The starting design is a 94-residue minibinder that lays its β-strands against spore-associated protein A from Actinomycetes. All structures and binding outcomes here are computed, and none has been measured.

Target sequence: MTRLSRSAVRLRAATVCGIAAISMVTGAGVASATNPSDAPPGYAGPFSYCKGSRYDSIPLGNGHAYIDIWRSAEGSGTLCAMTYDVQEGRHAMAVYIRREDWKTDWYDLGNYDRYAGAIYVGGTEIHCAYISGWVNVDGQYYNGGGEKKICS

Starting binder sequence: VALEITIDDELKLTGSFDADGNPTVEILSKPPGLKALNVLPFRLLPPDDDDPEKEALLPIIRTYADGTTDIIQVRLQKKKDGTLEATAEEAADR

In silico complex, binder last:
């Protein structure tokens, strides 16, 4: 049975600091981790695998998890990233891309067995991209020291 | 301006946006018995119609004593009228 524990989450909210208080109670939410229609230009994902050639790997610092980075020349340079965790069990994990001309990161995150991603960013011959990710294993957060800049 | 968010009657935090539009979170109280609690907020791009004015995700990662982990994903929005809102979302699971 797929986990649906968030459908039972009780959320209460109140505005503080001098604005009229509004309490919102939400009983259920059904949404993906990412809404593709909100994604910045050049982003695509998530998909189940990367295409291209292996380009780089970023260890996350726990000896088991890493970000796998692939590249192809298509789309004026395209990077693809996945965060892998080979440790047994499901873990919270994420992979992020921020192209330098975007306002914010875009991403895939969830409670996954093997990986987050694959996510793609094009135009990286024109704009540098920043790639990052993390795993949370046994309550410990591992991000490998932060994001990596790639100008390809 | 901040929004106080209570989850399952025991986890309390605030969510807001700073002057630069970045999400800011403070944990006010957490349930007993968790091995760990992590909140990793990040900002989303605003939609073209400028409503919400600001938007962010607040993934909240709860690690239980037996080592199991769940994610409560909260979407925080500031509407054009200044109203802050929060909704629960299902994190991906595959």
């Amino acid at each position: 049975m797929t986990r649906l524990s968030r459908s039972a989450v009780r959320l209460r909210a109140a505005t503080v600091c001098g604005i009229a208080a509004i309490s919102m109670v939400t009983g259920a939410g059904v949404a993906s981790a990412t809404n593709p229609s909100d994604a910045p230009p050049g982003y695509a994902g998530p998909f189940s695998y990367c295409k291209g050639s292996r380009y780089d790997s970023i260890p996350l610092g726990n000896g088991h998890a890493y970000i796998d980075i692939w590249r192809s020349a298509e789309g004026s340079g395209t990077l693809c990233a996945m965060t892998y965790d080979v440790q047994e069990g499901r873990h919270a994990m994420a992979v992020y891309i921020r192209r330098e001309d975007w306002k914010t990161d875009w991403y895939d995150l969830g409670n996954y067995d093997r990986y987050a991603g694959a996510i793609y960013v094009g135009g990286t011959e024109i704009h540098c991209a920043y790639i990052s990710g993390w795993v949370n294993v046994d309550g410990q957060y591992y991000n490998g020291g932060g994001e990596k800049k790639i100008c390809s | 301006v901040a929004l106080e968010i209570t989850i399952d009657d025991e986890l309390k935090l605030t969510g807001s946006f700073d002057a630069d539009g970045n999400p800011t979170v403070e944990i006010l109280s957490k349930p007993p018995g968790l091995k760990a609690l992590n909140v990793l907020p990040f900002r989303l791009l605003p939609p073209d119609d400028d409503d919400p004015e600001k938007e962010a995700l607040l993934p909240i990662i709860r690690t239980y004593a037996d080592g199991t982990t769940d994610i409560i994903q909260v979407r925080l929005q500031k509407k054009k009228d200044g109203t802050l809102e929060a909704t629960a979302e299902e994190a991906a699971d595959r």

The binder's first strand pairs, backbone to backbone, with the target's N-terminal stretch around R10 to V16. Its middle strands cover a largely aromatic surface: L40 rests on target W134 and Y141, F42 on target Y96, Y107 and L109, and L57 on target Y107. At the binder's tail, A92 hydrogen-bonds to the backbone of target N111, while D93 and R94 form salt bridges with target R90 and D108, respectively. Every change below refers to a binder residue.

## Positions 3, 40 and 72

What does L3R+L40K+I72L do to the starting design?

Prediction: The mutant is strongly disfavored by the calculation, and the starting design is kept. Beforehand, L3 lies against target A13 to T15, L40 covers target W134 and Y141, and I72 grazes target V9. Afterward, no reliable placement is found for the binder. Putting charges at nonpolar contacts is a plausible cause, though no single change can be blamed.

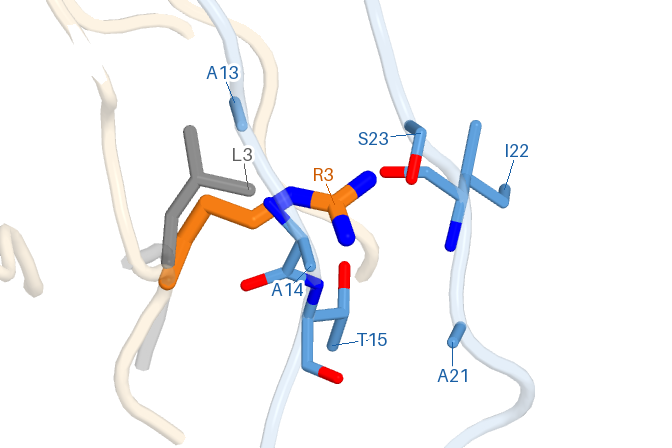
L3R laid onto the earlier pose near target A13, A14 and T15, with the old side chain gray, the new one orange and target residues blue. Here and below, any dashes link polar atoms that lie close in one sampled model; the text goes by what most predictions agree on, which may be fewer bonds.

## Isoleucine at 40

How does L40I fare on the binder's fourth strand?

Prediction: Predicted affinity rises sharply, and this becomes the best design so far. Like leucine, I40 sits against target W134 and Y141, and nearby F42 gains contact with target D105. The contacts alone do not explain so large a gain. Isoleucine branches close to the backbone and suits β-strands, so it may steady the strand while keeping a nonpolar face on the rings.

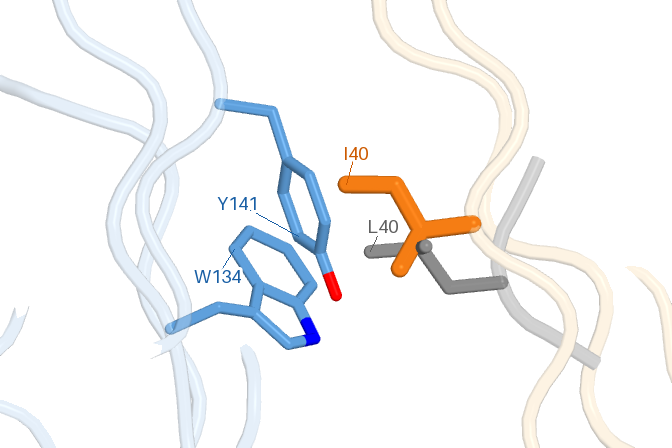
L40I beside target W134 and Y141.

## Glutamate at 72

What follows from I72E in the seventh strand?

Prediction: The change is predicted to be neutral and is not kept. I72 touches target V9, whereas glutamate finds no lasting partner. The binder shifts, losing contacts that include I5 with target L11 and the backbone bond from D8 to target R10. These particular contacts appear dispensable.

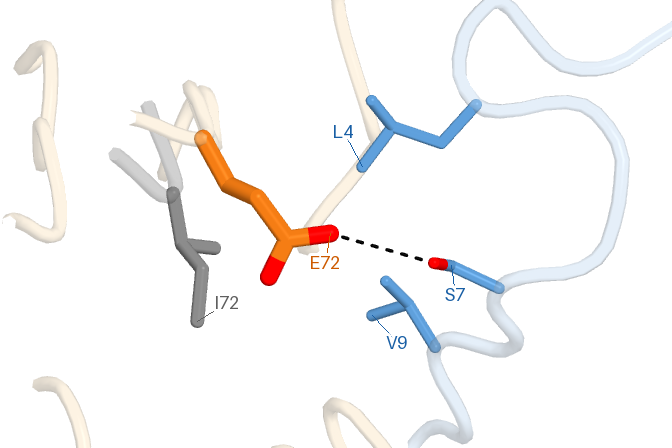
I72E with target L4, S7 and V9.

## Glutamate at 86

How does the eighth strand respond to A86E?

Prediction: The mutant is predicted to bind more weakly and is dropped. Alanine only brushes target L11, and glutamate makes no stable contact. The binder moves, and its A2 and E4 lose backbone bonds to target V16 and A14. A larger, charged group beside a leucine may unsettle the neighboring strand pairing.

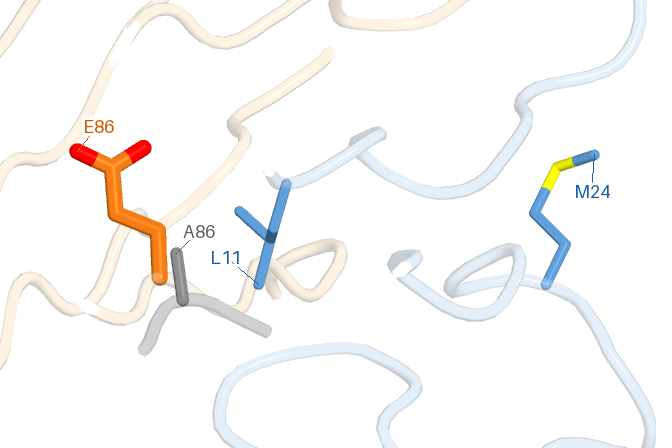
A86E with target L11 and M24.

## Tyrosine at 42

What happens when F42Y adds a hydroxyl to the fifth strand?

Prediction: The change is predicted to be beneficial and joins L40I in the best design so far. The ring still lies against target Y96 and D105, and the residue now hydrogen-bonds to D105 as well. Tyrosine seems suited to a spot where an aromatic neighbor sits beside an acidic one.

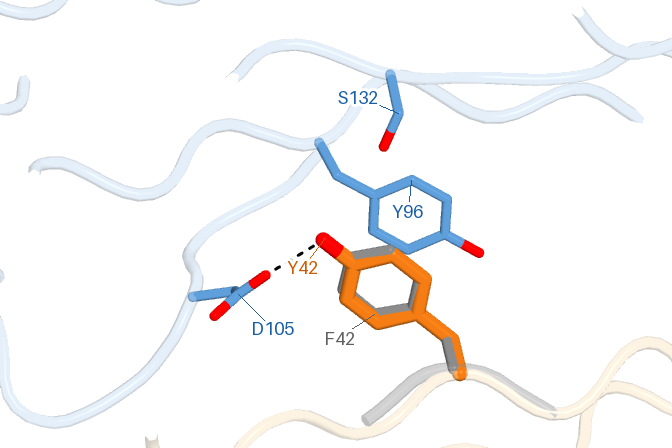
F42Y with target Y96, D105 and S132.

## Phenylalanine at 45

What is the effect of L45F, farther along that strand?

Prediction: It is predicted to be tolerated, without an advantage, so leucine stays. L45 hardly reaches target K103 and T104. Phenylalanine rests on both and makes a backbone hydrogen bond to target D105. Extra contact with this polar loop does not necessarily improve a design.

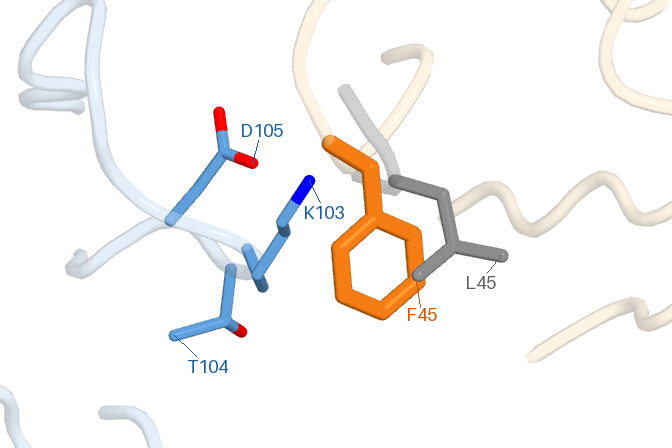
L45F with target K103, T104 and D105.

## Positions 57, 59 and 90

How does L57D+P59K+E90M compare with the best design so far?

Prediction: The combination is predicted to be severely damaging and is discarded. In the sixth strand, L57 and P59 cover target Y107 and L109, while E90 in the eighth touches target L4. The mutant cannot be placed on the target with confidence. Burying charges against tyrosine and leucine is probably costly, although the changes are not tested separately.

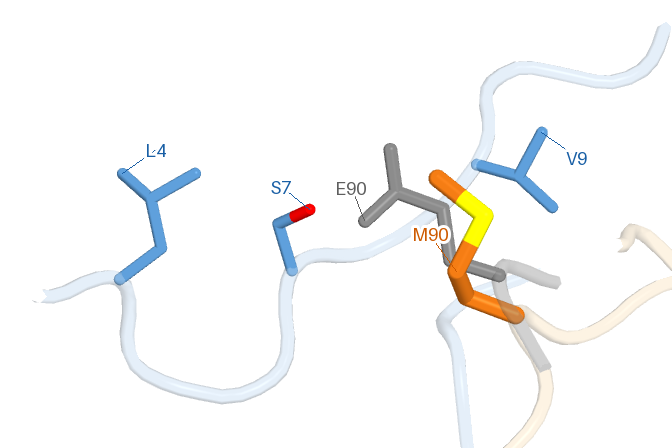
E90M with target L4, S7 and V9.

## Positions 42, 47 and 92

What comes of Y42D+P47D+A92V?

Prediction: Predicted affinity falls steeply, and none of these changes is kept. Y42 gives up target Y96 and D105, loop residue P47 its light touch on target R98, and A92 its hold on target N111 and Y112. The binder repositions, with none of the new residues in sustained contact. Aspartate at 42 lacks a ring and could repel target D105, which may be part of the problem.

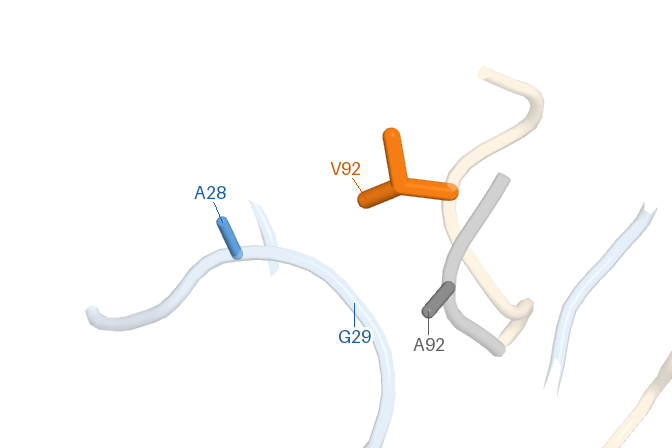
A92V, with the old binder laid onto the new pose, near target A28 and G29.

## Positions 2, 73 and 91

Where does A2F+Q73L+A91R leave the design?

Prediction: Predicted affinity is about level, and the best design so far stands. F2 loses alanine's faint contact with target A14 and T15. L73 and R91 both settle more fully onto target L109, with R91 also bonding to its backbone. However, binder A92 lets go of target N111 and Y112, so gains and losses may cancel.

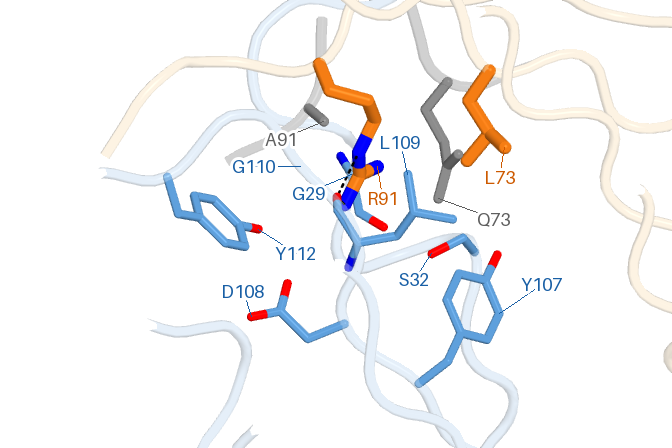
A91R and Q73L around target Y107, D108, L109, G110 and Y112.

## Tryptophan at 84

What does L84W do at an eighth-strand position with no regular target contact?

Prediction: The mutant is predicted to bind much more weakly and is set aside. Tryptophan just reaches target A20, but the binder shifts, breaking the salt bridge from K35 to target D138 and the bonds from N38 to target N136 and G139. The bulky ring may disturb the binder's own packing or how it sits.

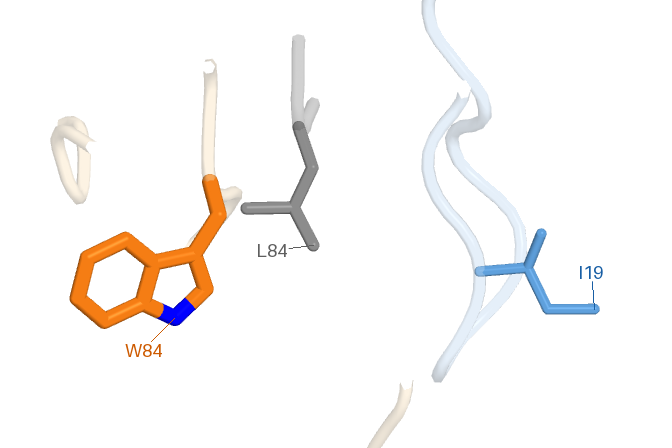
L84W near target I19.

## Methionine at 71

How does I71M play out in the seventh strand?

Prediction: The calculation neither favors nor disfavors it, and isoleucine stays. I71 spans target A92 and L109 to N111, while methionine reaches only L109 and G110. Elsewhere, binder D9 gains a salt bridge to target R12, and binder R94 loses a backbone bond to target N111. The site seems to accept another sizable nonpolar side chain.

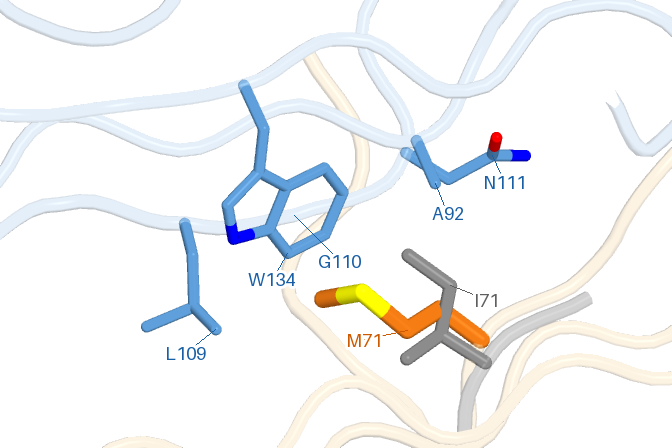
I71M with target A92, L109, G110, N111 and W134.

## Positions 6, 45 and 54

What is the outcome of T6E+L45R+K54G?

Prediction: The mutant is predicted to bind more tightly, and all three changes enter the best design so far. In the first strand, T6 only skims target R10 and R12, whereas E6 forms salt bridges with both and a backbone bond with R10. R45 rests on target T104, though near the like charge of target K103. Position 54 has no steady contact before or after. Charge pairing by E6 is the likeliest explanation, but its share is not isolated.

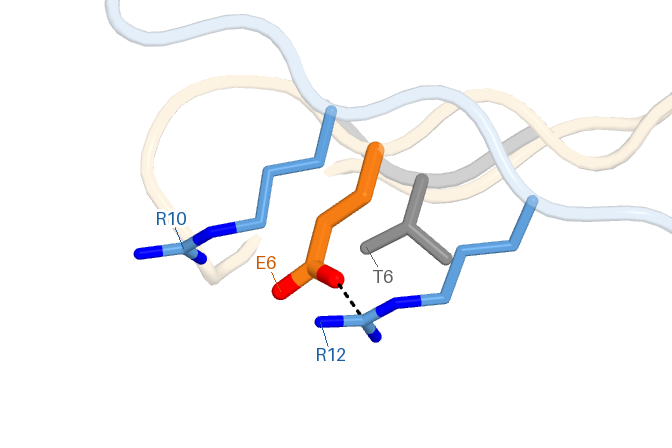
T6E with target R10 and R12.

## Serine at 43

What does shortening a fifth-strand side chain with R43S do?

Prediction: The change is predicted to be neutral and is not adopted. Arginine and serine alike make only glancing contact with target D105, so little seems to rest on this side chain. The pose adjusts, with binder E4 exchanging its backbone partner, target R12, for target A14.

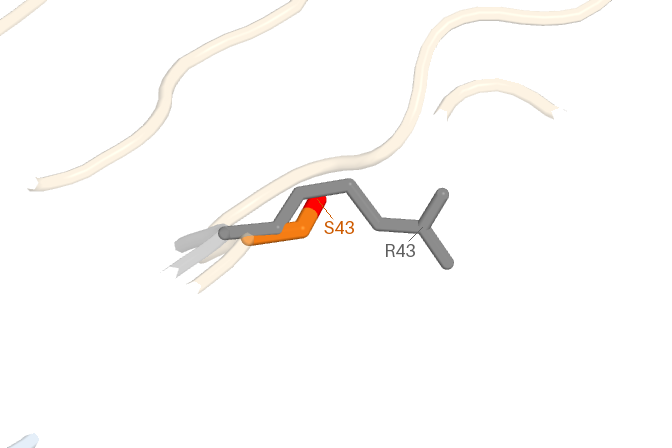
R43S, with no target residue close enough to be drawn.

## Phenylalanine at 42

What happens when Y42F takes the hydroxyl away again?

Prediction: The mutant is disfavored by the calculation, so tyrosine stays. Phenylalanine keeps target Y96 and touches target Y107, but loses the packing and hydrogen bond with target D105. The binder shifts, bringing its R43 near the like charge of target R98. Together with F42Y, this supports a real role for the hydroxyl in the model.

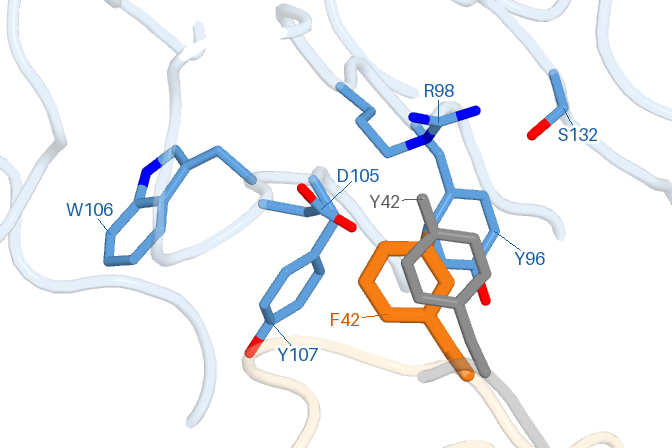
Y42F with target Y96, R98, D105 and Y107.

## Positions 45, 57 and 72

How is R45N+L57Q+I72M judged?

Prediction: The set is predicted to be deleterious and is left behind. N45 removes the like-charge pairing with target K103 but has less contact with target T104. Q57 keeps leucine's partner, target Y107, adds target Y96 and hydrogen-bonds to both. M72 reaches target S7 and V9, where I72 has no steady contact in the best design so far. These gains do not explain the decline, though shielding a polar glutamine from water may carry a cost.

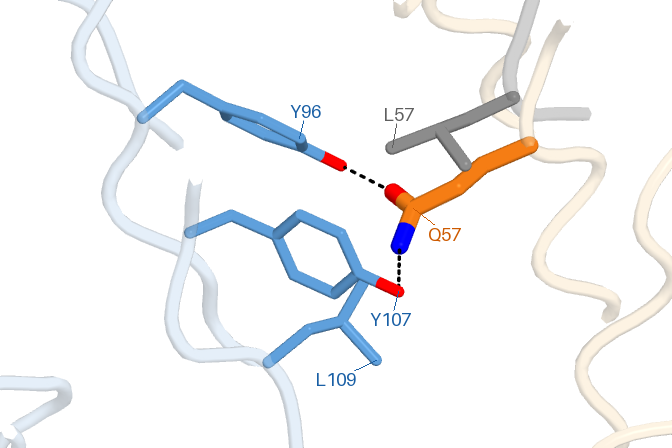
L57Q with target Y96, Y107 and L109.

## Positions 55, 85 and 92

What difference does E55I+E85S+A92G make?

Prediction: Predicted affinity is essentially unchanged, and the changes are not carried forward. Position 55 still only brushes target T104, and position 85 stays clear of the target. G92 loses alanine's contact with target Y112 but keeps the backbone bond to target N111, suggesting that the methyl group is not essential.

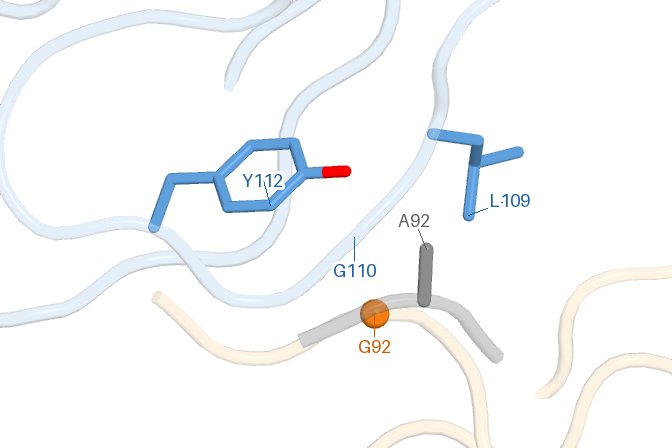
A92G with target L109, G110 and Y112.

## Positions 42, 57 and 71

What results from Y42H+L57F+I71T?

Prediction: The mutant is predicted to bind far more weakly and is not kept. H42 retains target Y96 and the hydrogen bond to target D105, but no longer packs against D105. F57 adds target Y96 to its Y107 contact. T71 trades isoleucine's broad packing for a hydrogen bond to target N111. Binder L44 also loses its hold on target D105 and Y107. Reduced nonpolar cover may contribute, but the changes cannot be separated.

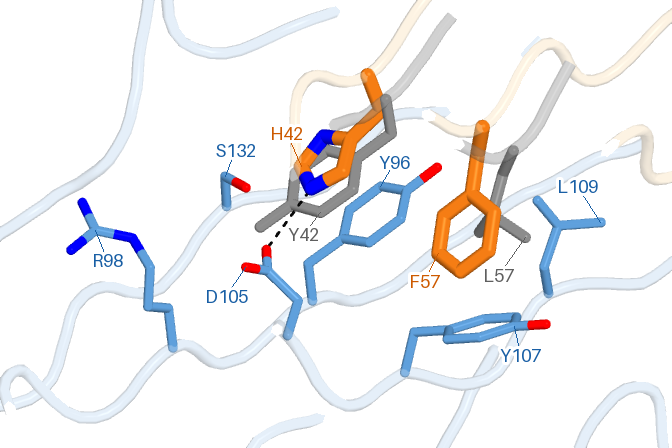
Y42H and L57F with target Y96, D105, Y107 and L109.

## Histidine at 94

How does R94H affect the binder's tail?

Prediction: It is predicted to be tolerated but no better, and arginine stays. Histidine loses the salt bridge to target D108 and the hydrogen bonds to target Y112 and G117. It still lies on target Y112 and bonds to the backbone of target D113, while adding backbone bonds to target R90 and N111, which may compensate.

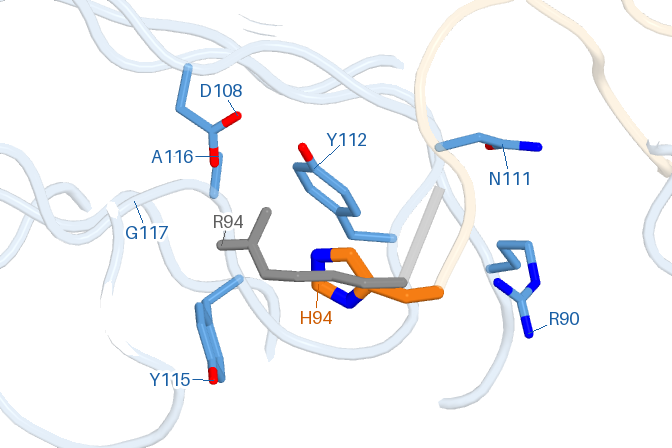
R94H with target R90, D108, N111, Y112 and G117.

## The resulting design

The best design overall is the starting binder with T6E+L40I+F42Y+L45R+K54G. It is predicted to bind much more tightly than the start, with a confidently modelled interface.

Final binder sequence: VALEIEIDDELKLTGSFDADGNPTVEILSKPPGLKALNVIPYRLRPPDDDDPEGEALLPIIRTYADGTTDIIQVRLQKKKDGTLEATAEEAADR

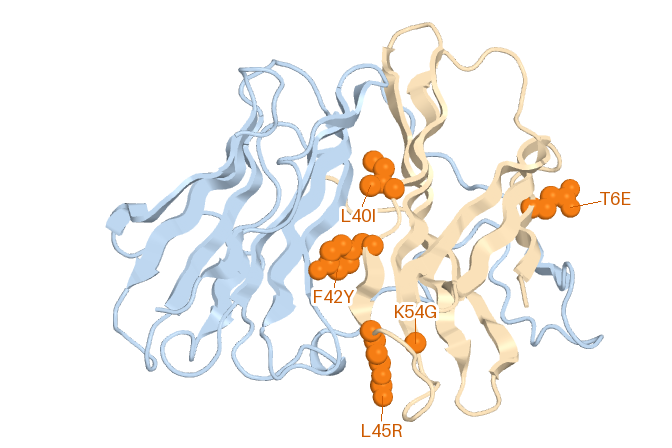
The final complex, with the target pale blue, the binder pale orange and side chains that differ from the start as orange spheres.

## What this target wants

The predictions favor a nonpolar center with well-matched polar contacts around it. The clearest preferences are isoleucine at binder position 40, over target W134 and Y141, and tyrosine at 42, against target Y96 and hydrogen-bonded to target D105. Binder L44, L57, P59, I61 and I71 complete the cover over target Y107, L109, A92 and W134, and are best kept nonpolar, although the evidence is mostly from contacts and combined changes.

Around that center, the modelled interface pairs the binder's first strand with the target's N-terminal stretch, where glutamate at 6 appears to suit target R10 and R12. Binder K35 and N38 hold target D138 and N136, and the tail's backbone binds near target N111. Binder positions 43, 45, 72 and 94 allow some variation.

The predictions argue against glutamate at 86, tryptophan at 84 and, less certainly, charges at 40, 42, 57 or 59. Added contacts alone are a poor guide, since several mutants gain them with no rise in predicted affinity.